# Nanobody edits against a sigma-70 factor

The target is a sigma-70 family RNA polymerase sigma factor from Actinomycetota, possibly a single domain of it.

Target sequence: MEAMTKSRADRAAALQTWAENVDPDDLKEAKTSSLRAIAELVEHRNEVDDDLVTAVRSARDAGRSWSEIAAMLGVSKQAAQQKYGPLTTAP

Starting nanobody, numbered sequentially along the chain: QVQLVESGGGLVQAGGSLRLSCAASGFTLSRWSGHWYRQAPGKEREWVAAITSRFGSTHYADSVKGRFTISRDNAKNTVYLQMNSLKPEDTAVYYCNVFRRGGGGGYTEYWGQGTQVTVSA

Computed backbone of the complex, before any changes:
């Protein structure tokens, strides 16, 4: 129950983030409720993805293997490395 | 000009506390993840803590869990590291890093210059 509630709240937050960053001309085009709903959910997903990148980077920085991270992500080790590898290099 | 400036380092006795600050200028931290790293002489840089950009979830290296707290104050445009129960092993230069996904699908990050923390026995 709690996880489902957080997921819906997370989607709402992404919609707010999109609205803060949208080009005004695109906003006029997105006035229809169905298109605005899609765009808002895409922004919510992007925000979750950003926090996920940070979590993966922190796990790598803490010494966790790509196999462990991939298991949490539900993908192959190779897919996790390909997507997140460039974003996890520390200076 | 875009700048990250760490402050709050210094000399402290074991068991003491310090709060490091990482102040941003030229951009707003409200959508940026915050990170602290440290490097002791002759050792590789190690990650210490992170705070996520939207939900503010915090993550810590095992060596600092329970003693260090990362936080962000968007009104002051600053990321903090509260360091309690300091040990000589915590002696290092501490670096702030901030990170955000860019508008073109890539990413942007900035590093501070570092601040020295020295913990005496």

All structures and binding effects described here are computed, and none is measured.

## 1. Binder positions 99 and 107

How does the starting design respond to two CDR3 edits, F to W at position 99 and Y to L at position 107?

Prediction: The pair is computed to be unfavorable. Neither design settles into a reliable pose, so contacts cannot explain the difference, and neither edit can be singled out. The starting design stays.

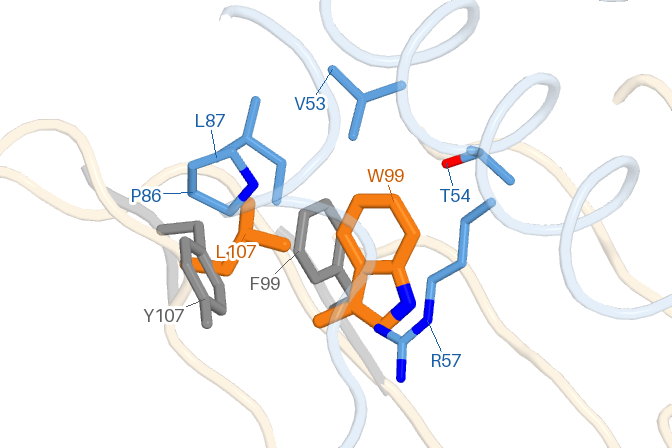
The edits at positions 99 and 107 with target V53, T54, R57, P86 and L87; in close-ups, old side chains are gray, new ones orange and target residues blue. Each close-up shows one of several predicted models, with close polar atoms joined by dashes; some don't hold up in repeat predictions, and the text doesn't count them.

## 2. Binder position 107

What does Y to S at position 107, in CDR3, do alone?

Prediction: It is predicted to improve binding. The binder now takes a defined pose, with S107 grazing target P86 and L87. So light a contact suggests that the benefit comes from removing a bulky ring. This candidate becomes the best design so far.

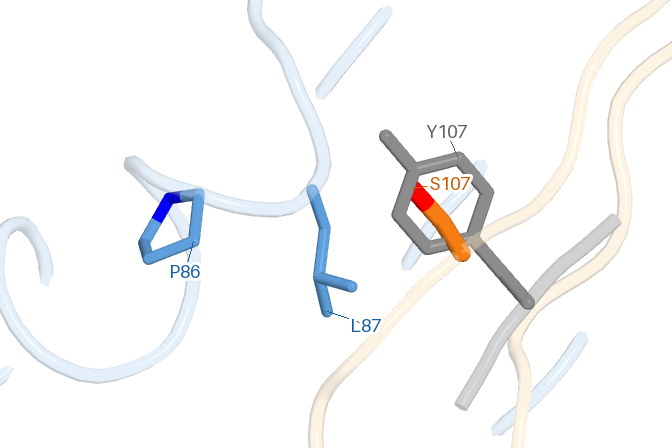
Y to S at position 107, with target P86 and L87.

## 3. Binder position 59

What follows from H to S at position 59, in CDR2?

Prediction: The edit is predicted to be harmless, though no gain. H59 rests against target S58, which the shorter serine only brushes. Binder H35 meanwhile gains a hydrogen bond to target R57, perhaps offsetting the lost packing. The edit is not kept.

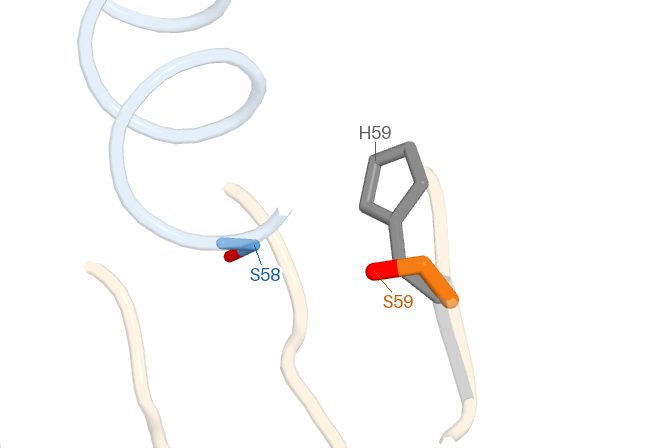
H to S at position 59, with target S58 and the old binder laid onto the new pose.

## 4. Binder position 105

Does G to N at position 105, in CDR3, matter?

Prediction: Predicted binding is about unchanged. The glycine skims target L87, and asparagine extends that faint contact to K83 and P86. This spot seems to have room for a side chain without rewarding this one. G105 stays.

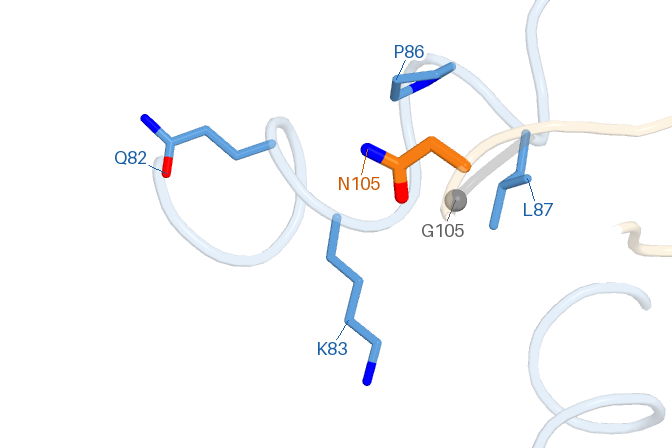
G to N at position 105, with target Q82, K83, P86 and L87.

## 5. Binder position 55

How does F to Y at position 55, in CDR2, fare?

Prediction: This candidate is predicted to bind more weakly. F55 lies against target E47, V48 and D51, and its backbone hydrogen-bonds to D51. With tyrosine, the pose becomes uncertain. The added hydroxyl may crowd the patch or be buried without a partner. F55 is retained.

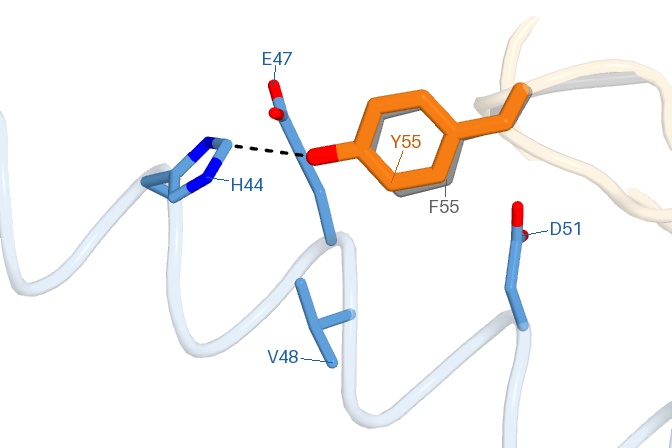
F to Y at position 55, with target H44, E47, V48 and D51.

## 6. Binder positions 31 and 52

What happens with R to H at position 31, in CDR1, and T to V at position 52, in CDR2?

Prediction: Together they are computed to be strongly unfavorable. R31 forms a salt bridge with target E43, while T52 hydrogen-bonds to target D51 and sits against D51 and T54. Histidine is shorter than arginine and mostly neutral, and valine lacks threonine's hydroxyl. Either could account for the loss of a dependable pose, and both are dropped.

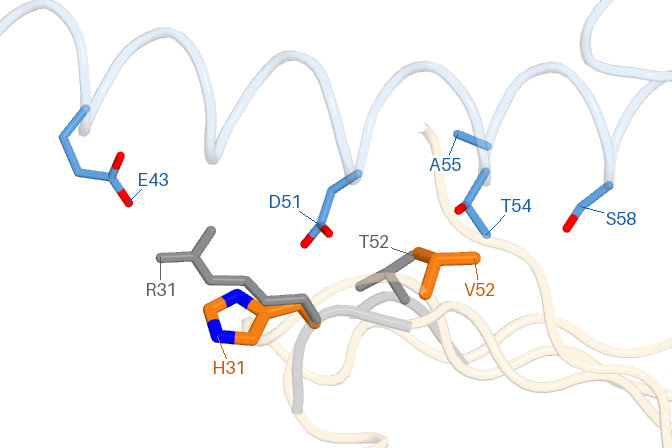
The edits at positions 31 and 52, laid onto the earlier pose, with target E43, D51, T54, A55 and S58.

## 7. Binder position 56

What is the effect of G to R at position 56, in CDR2?

Prediction: It is predicted to impair binding. G56 lightly touches target D51, so a positive charge might seem suitable, yet the candidate has no reliable pose. The loop may need glycine's small size or backbone freedom. G56 remains.

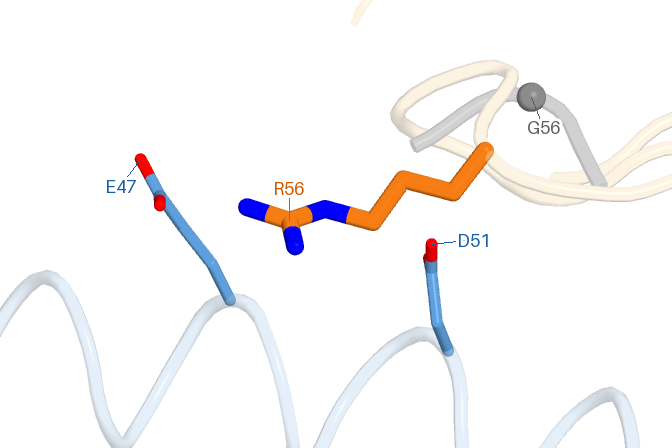
G to R at position 56, laid onto the earlier pose, with target E47 and D51.

## 8. Binder position 52

What comes of T to S at position 52, in CDR2?

Prediction: This candidate is predicted to bind more tightly. Serine preserves the hydrogen bond to target D51 and the packing against D51 and T54. Binder H59 gains contact with target A55, while binder S33 loses its hydrogen bond to T54. Shedding a methyl group while keeping the hydroxyl may let the loop seat more comfortably. This is now the best design so far.

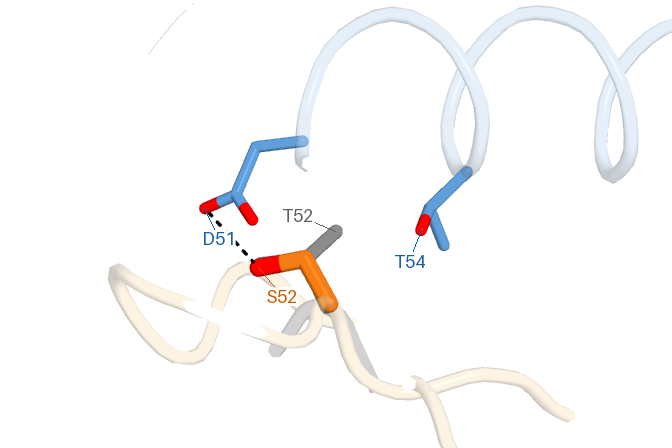
T to S at position 52, with target D51 and T54.

## 9. Binder position 99

How does the binder take F to Y at position 99, in CDR3?

Prediction: The edit is predicted to be very harmful. F99 nestles against target V53, R57 and L87, and with tyrosine no trustworthy pose emerges. Valine, leucine and the aliphatic stem of arginine offer a largely nonpolar surface that probably accommodates a hydroxyl poorly. F99 stays.

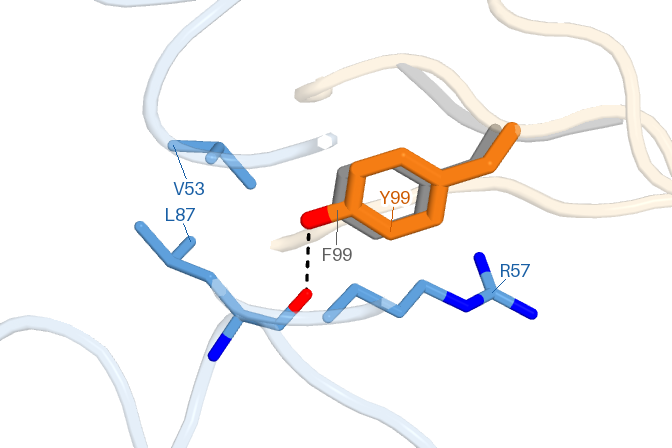
F to Y at position 99, with target V53, R57 and L87.

## 10. Binder positions 52 and 53

What about two CDR2 edits, S to N at position 52 and S to G at position 53?

Prediction: The pair is predicted to impair binding severely. Both serines hydrogen-bond to target D51, S53 through its backbone as well as its side chain. The candidate loses its defined pose. Asparagine may be too large and glycine too flexible, but their effects cannot be separated. Both serines are kept.

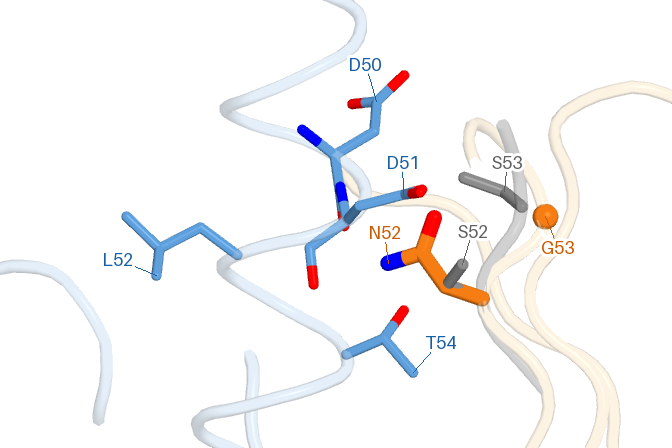
The edits at positions 52 and 53, laid onto the earlier pose, with target D50, D51, L52 and T54.

## 11. Binder position 33

What does S to D at position 33, in CDR1, do?

Prediction: It is computed to be highly unfavorable. S33 sits against target T54, and with aspartate the binder's placement becomes unreliable. The larger side chain may not fit, and it would bring negative charge near target D50 and D51. The edit is discarded.

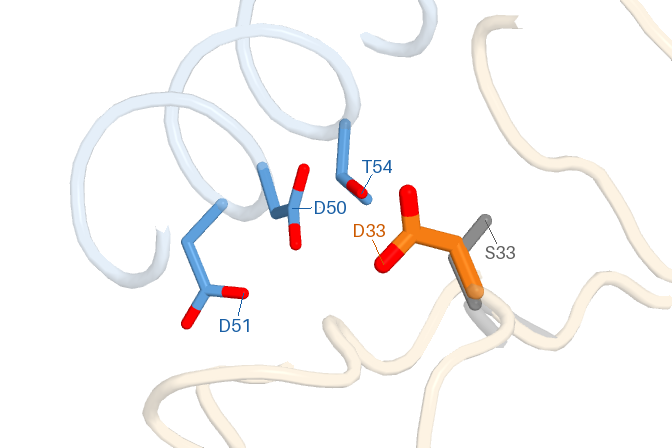
S to D at position 33, laid onto the earlier pose, with target D50, D51 and T54.

## 12. Binder position 55

How does F to G at position 55, in CDR2, compare?

Prediction: Weaker binding is predicted. Glycine keeps none of phenylalanine's lasting contacts with target E47, V48 and D51. Binder S53 also loses its hydrogen bonds to D51, and binder S33 its packing against target T54. The ring therefore seems to steady its neighbors as well as covering the target. F55 stays.

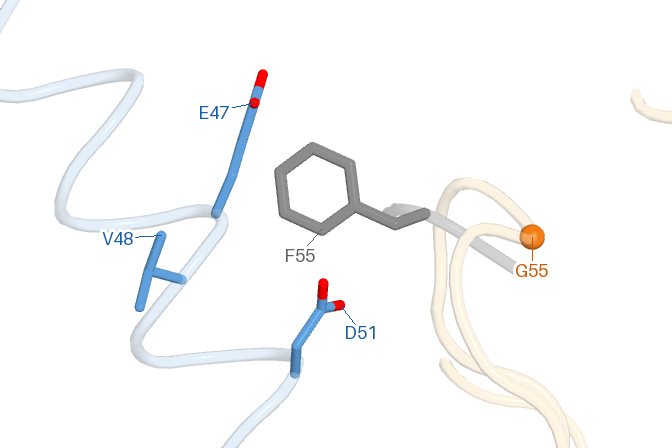
F to G at position 55, with target E47, V48 and D51.

## 13. Binder position 53

What results from S to V at position 53, in CDR2?

Prediction: This candidate is predicted to bind much more weakly. In place of a serine hydrogen-bonded to target D51, it puts a branched, nonpolar group beside a carboxylate, and no convincing pose remains. Poor fit may matter as much as the missing hydroxyl. S53 is retained.

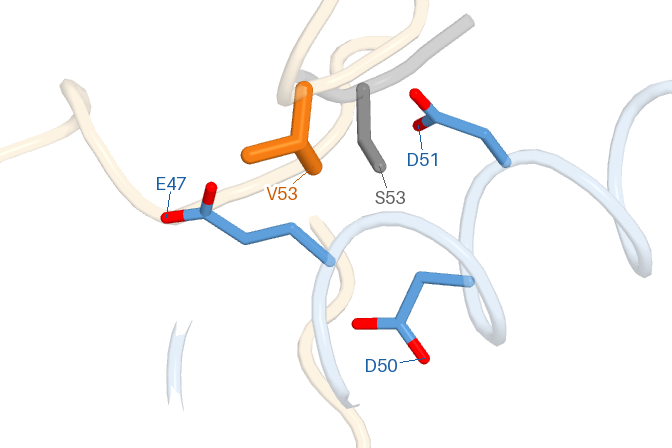
S to V at position 53, with target E47, D50 and D51.

## 14. Binder position 99

What changes with F to L at position 99, in CDR3?

Prediction: The edit is predicted to be harmful. Leucine still meets target R57 but loses V53 and L87. Binder S53 gives up its side-chain hydrogen bond to target D51, and binder R54 loses its salt bridge to target E43 and its packing against D50. Given the tyrosine result, this site appears to need both phenylalanine's reach and its nonpolar tip. F99 remains.

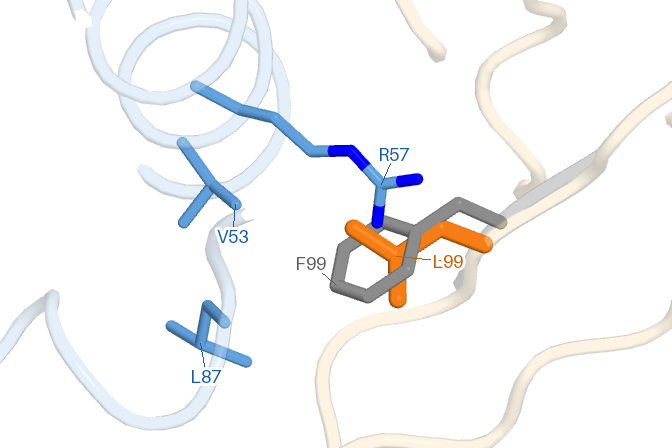
F to L at position 99, with target V53, R57 and L87.

## 15. Binder position 33

Where does S to T at position 33, in CDR1, lead?

Prediction: It is predicted to impair binding greatly. Threonine adds only a methyl group to the serine that lies against target T54, yet the pose becomes uncertain. Since neutral threonine and charged aspartate both fare badly, limited space is the likelier shared cause. S33 stays.

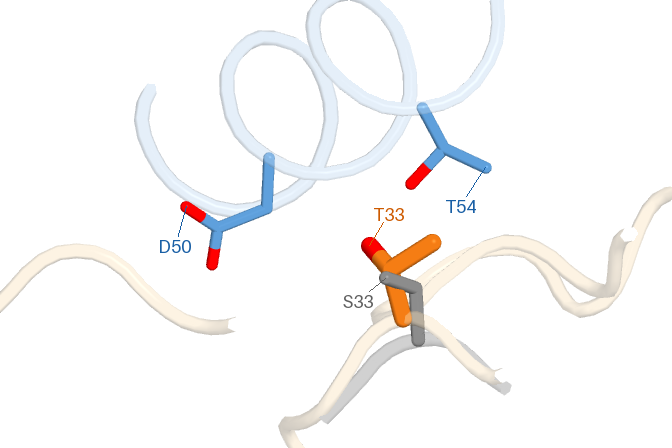
S to T at position 33, laid onto the earlier pose, with target D50 and T54.

## 16. Binder positions 57 and 108

How do S to I at position 57, in CDR2, and T to E at position 108, in CDR3, fare together?

Prediction: The pair is computed to be favorable. Neither old residue holds a lasting contact with the target; I57 just reaches target D51, and E108 stays clear. Binder R101 gains packing against target D49, while binder S53 loses its side-chain hydrogen bond to D51. These small shifts do not clearly explain the gain, and neither edit can be credited alone. Both enter the best design so far.

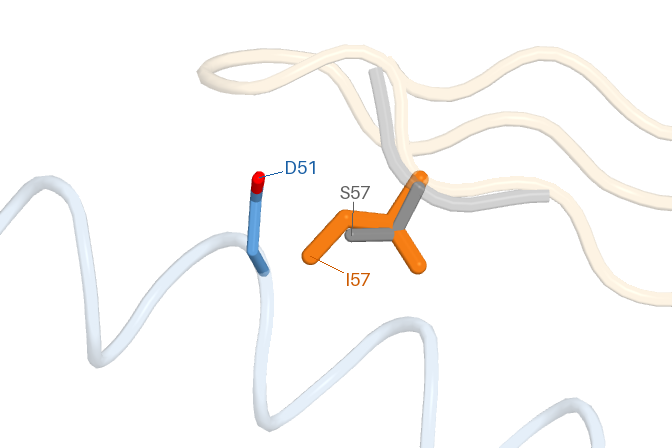
S to I at position 57, with target D51.

## 17. Binder positions 55 and 101

What is the outcome of F to I at position 55, in CDR2, with R to N at position 101, in CDR3?

Prediction: Much weaker binding is predicted. I55 keeps the packing and backbone hydrogen bond with target D51 but loses E47 and V48. R101 forms a salt bridge with target D50, hydrogen-bonds to the backbone of N46 and lies along D49, V53 and L87. The short, neutral asparagine retains only L87. Both losses plausibly contribute, and neither edit is kept.

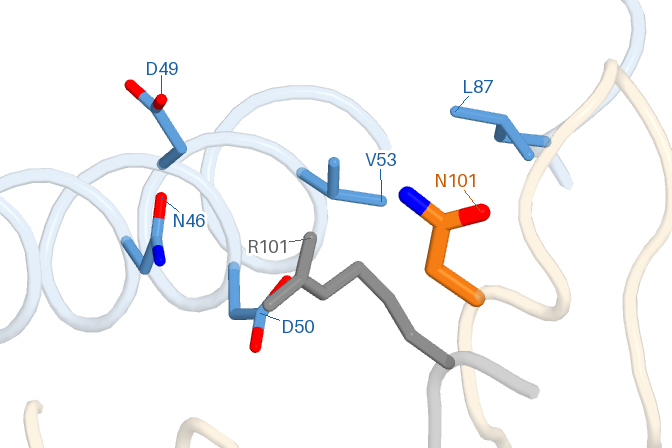
R to N at position 101, with target N46, D49, D50, V53 and L87.

## 18. Binder position 109

What does E to H at position 109, in CDR3, bring?

Prediction: The edit is predicted to be very harmful. E109 forms a salt bridge with target R57, whereas histidine leans against target P91 instead. The salt bridge from binder R54 to target E43 also disappears, as does the hydrogen bond from binder R101 to target N46. The charge pair with R57 may help position the whole binder. E109 stays.

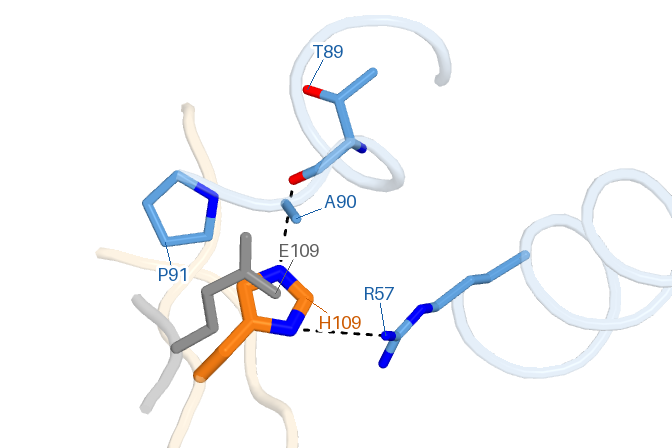
E to H at position 109, with target R57, T89, A90 and P91.

## What this target wants

Candidate 16 is the best overall. It carries T to S at position 52, S to I at position 57, Y to S at position 107 and T to E at position 108. It is predicted to bind much more tightly than the start, with moderate confidence in the modelled interface.

Final sequence: QVQLVESGGGLVQAGGSLRLSCAASGFTLSRWSGHWYRQAPGKEREWVAAISSRFGITHYADSVKGRFTISRDNAKNTVYLQMNSLKPEDTAVYYCNVFRRGGGGGSEEYWGQGTQVTVSA

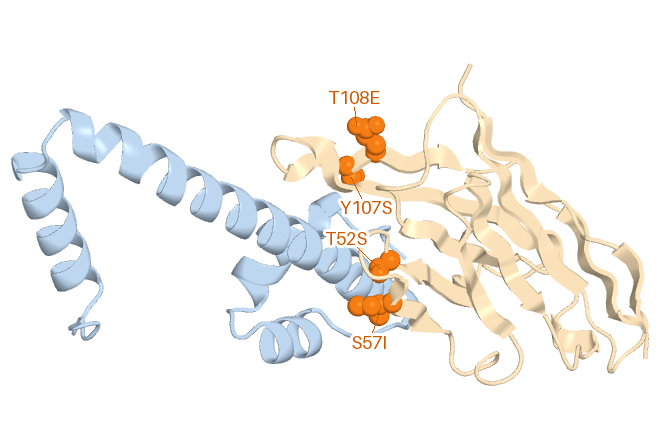
The final complex, with the target pale blue, the binder pale orange and side chains that differ from the start as orange spheres.

The predictions favor complementary charges along the target's helical face. Binder R31, R54 and R101 pair with the acidic patch at target E43 and D50, while binder E109 pairs with target R57. In the framework, binder Y37 hydrogen-bonds to target R57 and D61, and binder W47 covers target S58, D61 and A62, though neither is varied here.

Around target D51 and T54, the predictions favor small serines at binder positions 33, 52 and 53, with glycine at 56. Phenylalanine is preferred at binder position 55, over target E47, V48 and D51, and at 99, against target V53, R57 and L87. Serine is preferred to tyrosine at binder position 107, while 59 and 105 tolerate the edits tried.

The predictions argue against enlarging binder residues 33, 53 or 56, adding a hydroxyl to either phenylalanine or removing its ring, and giving up the salt bridges.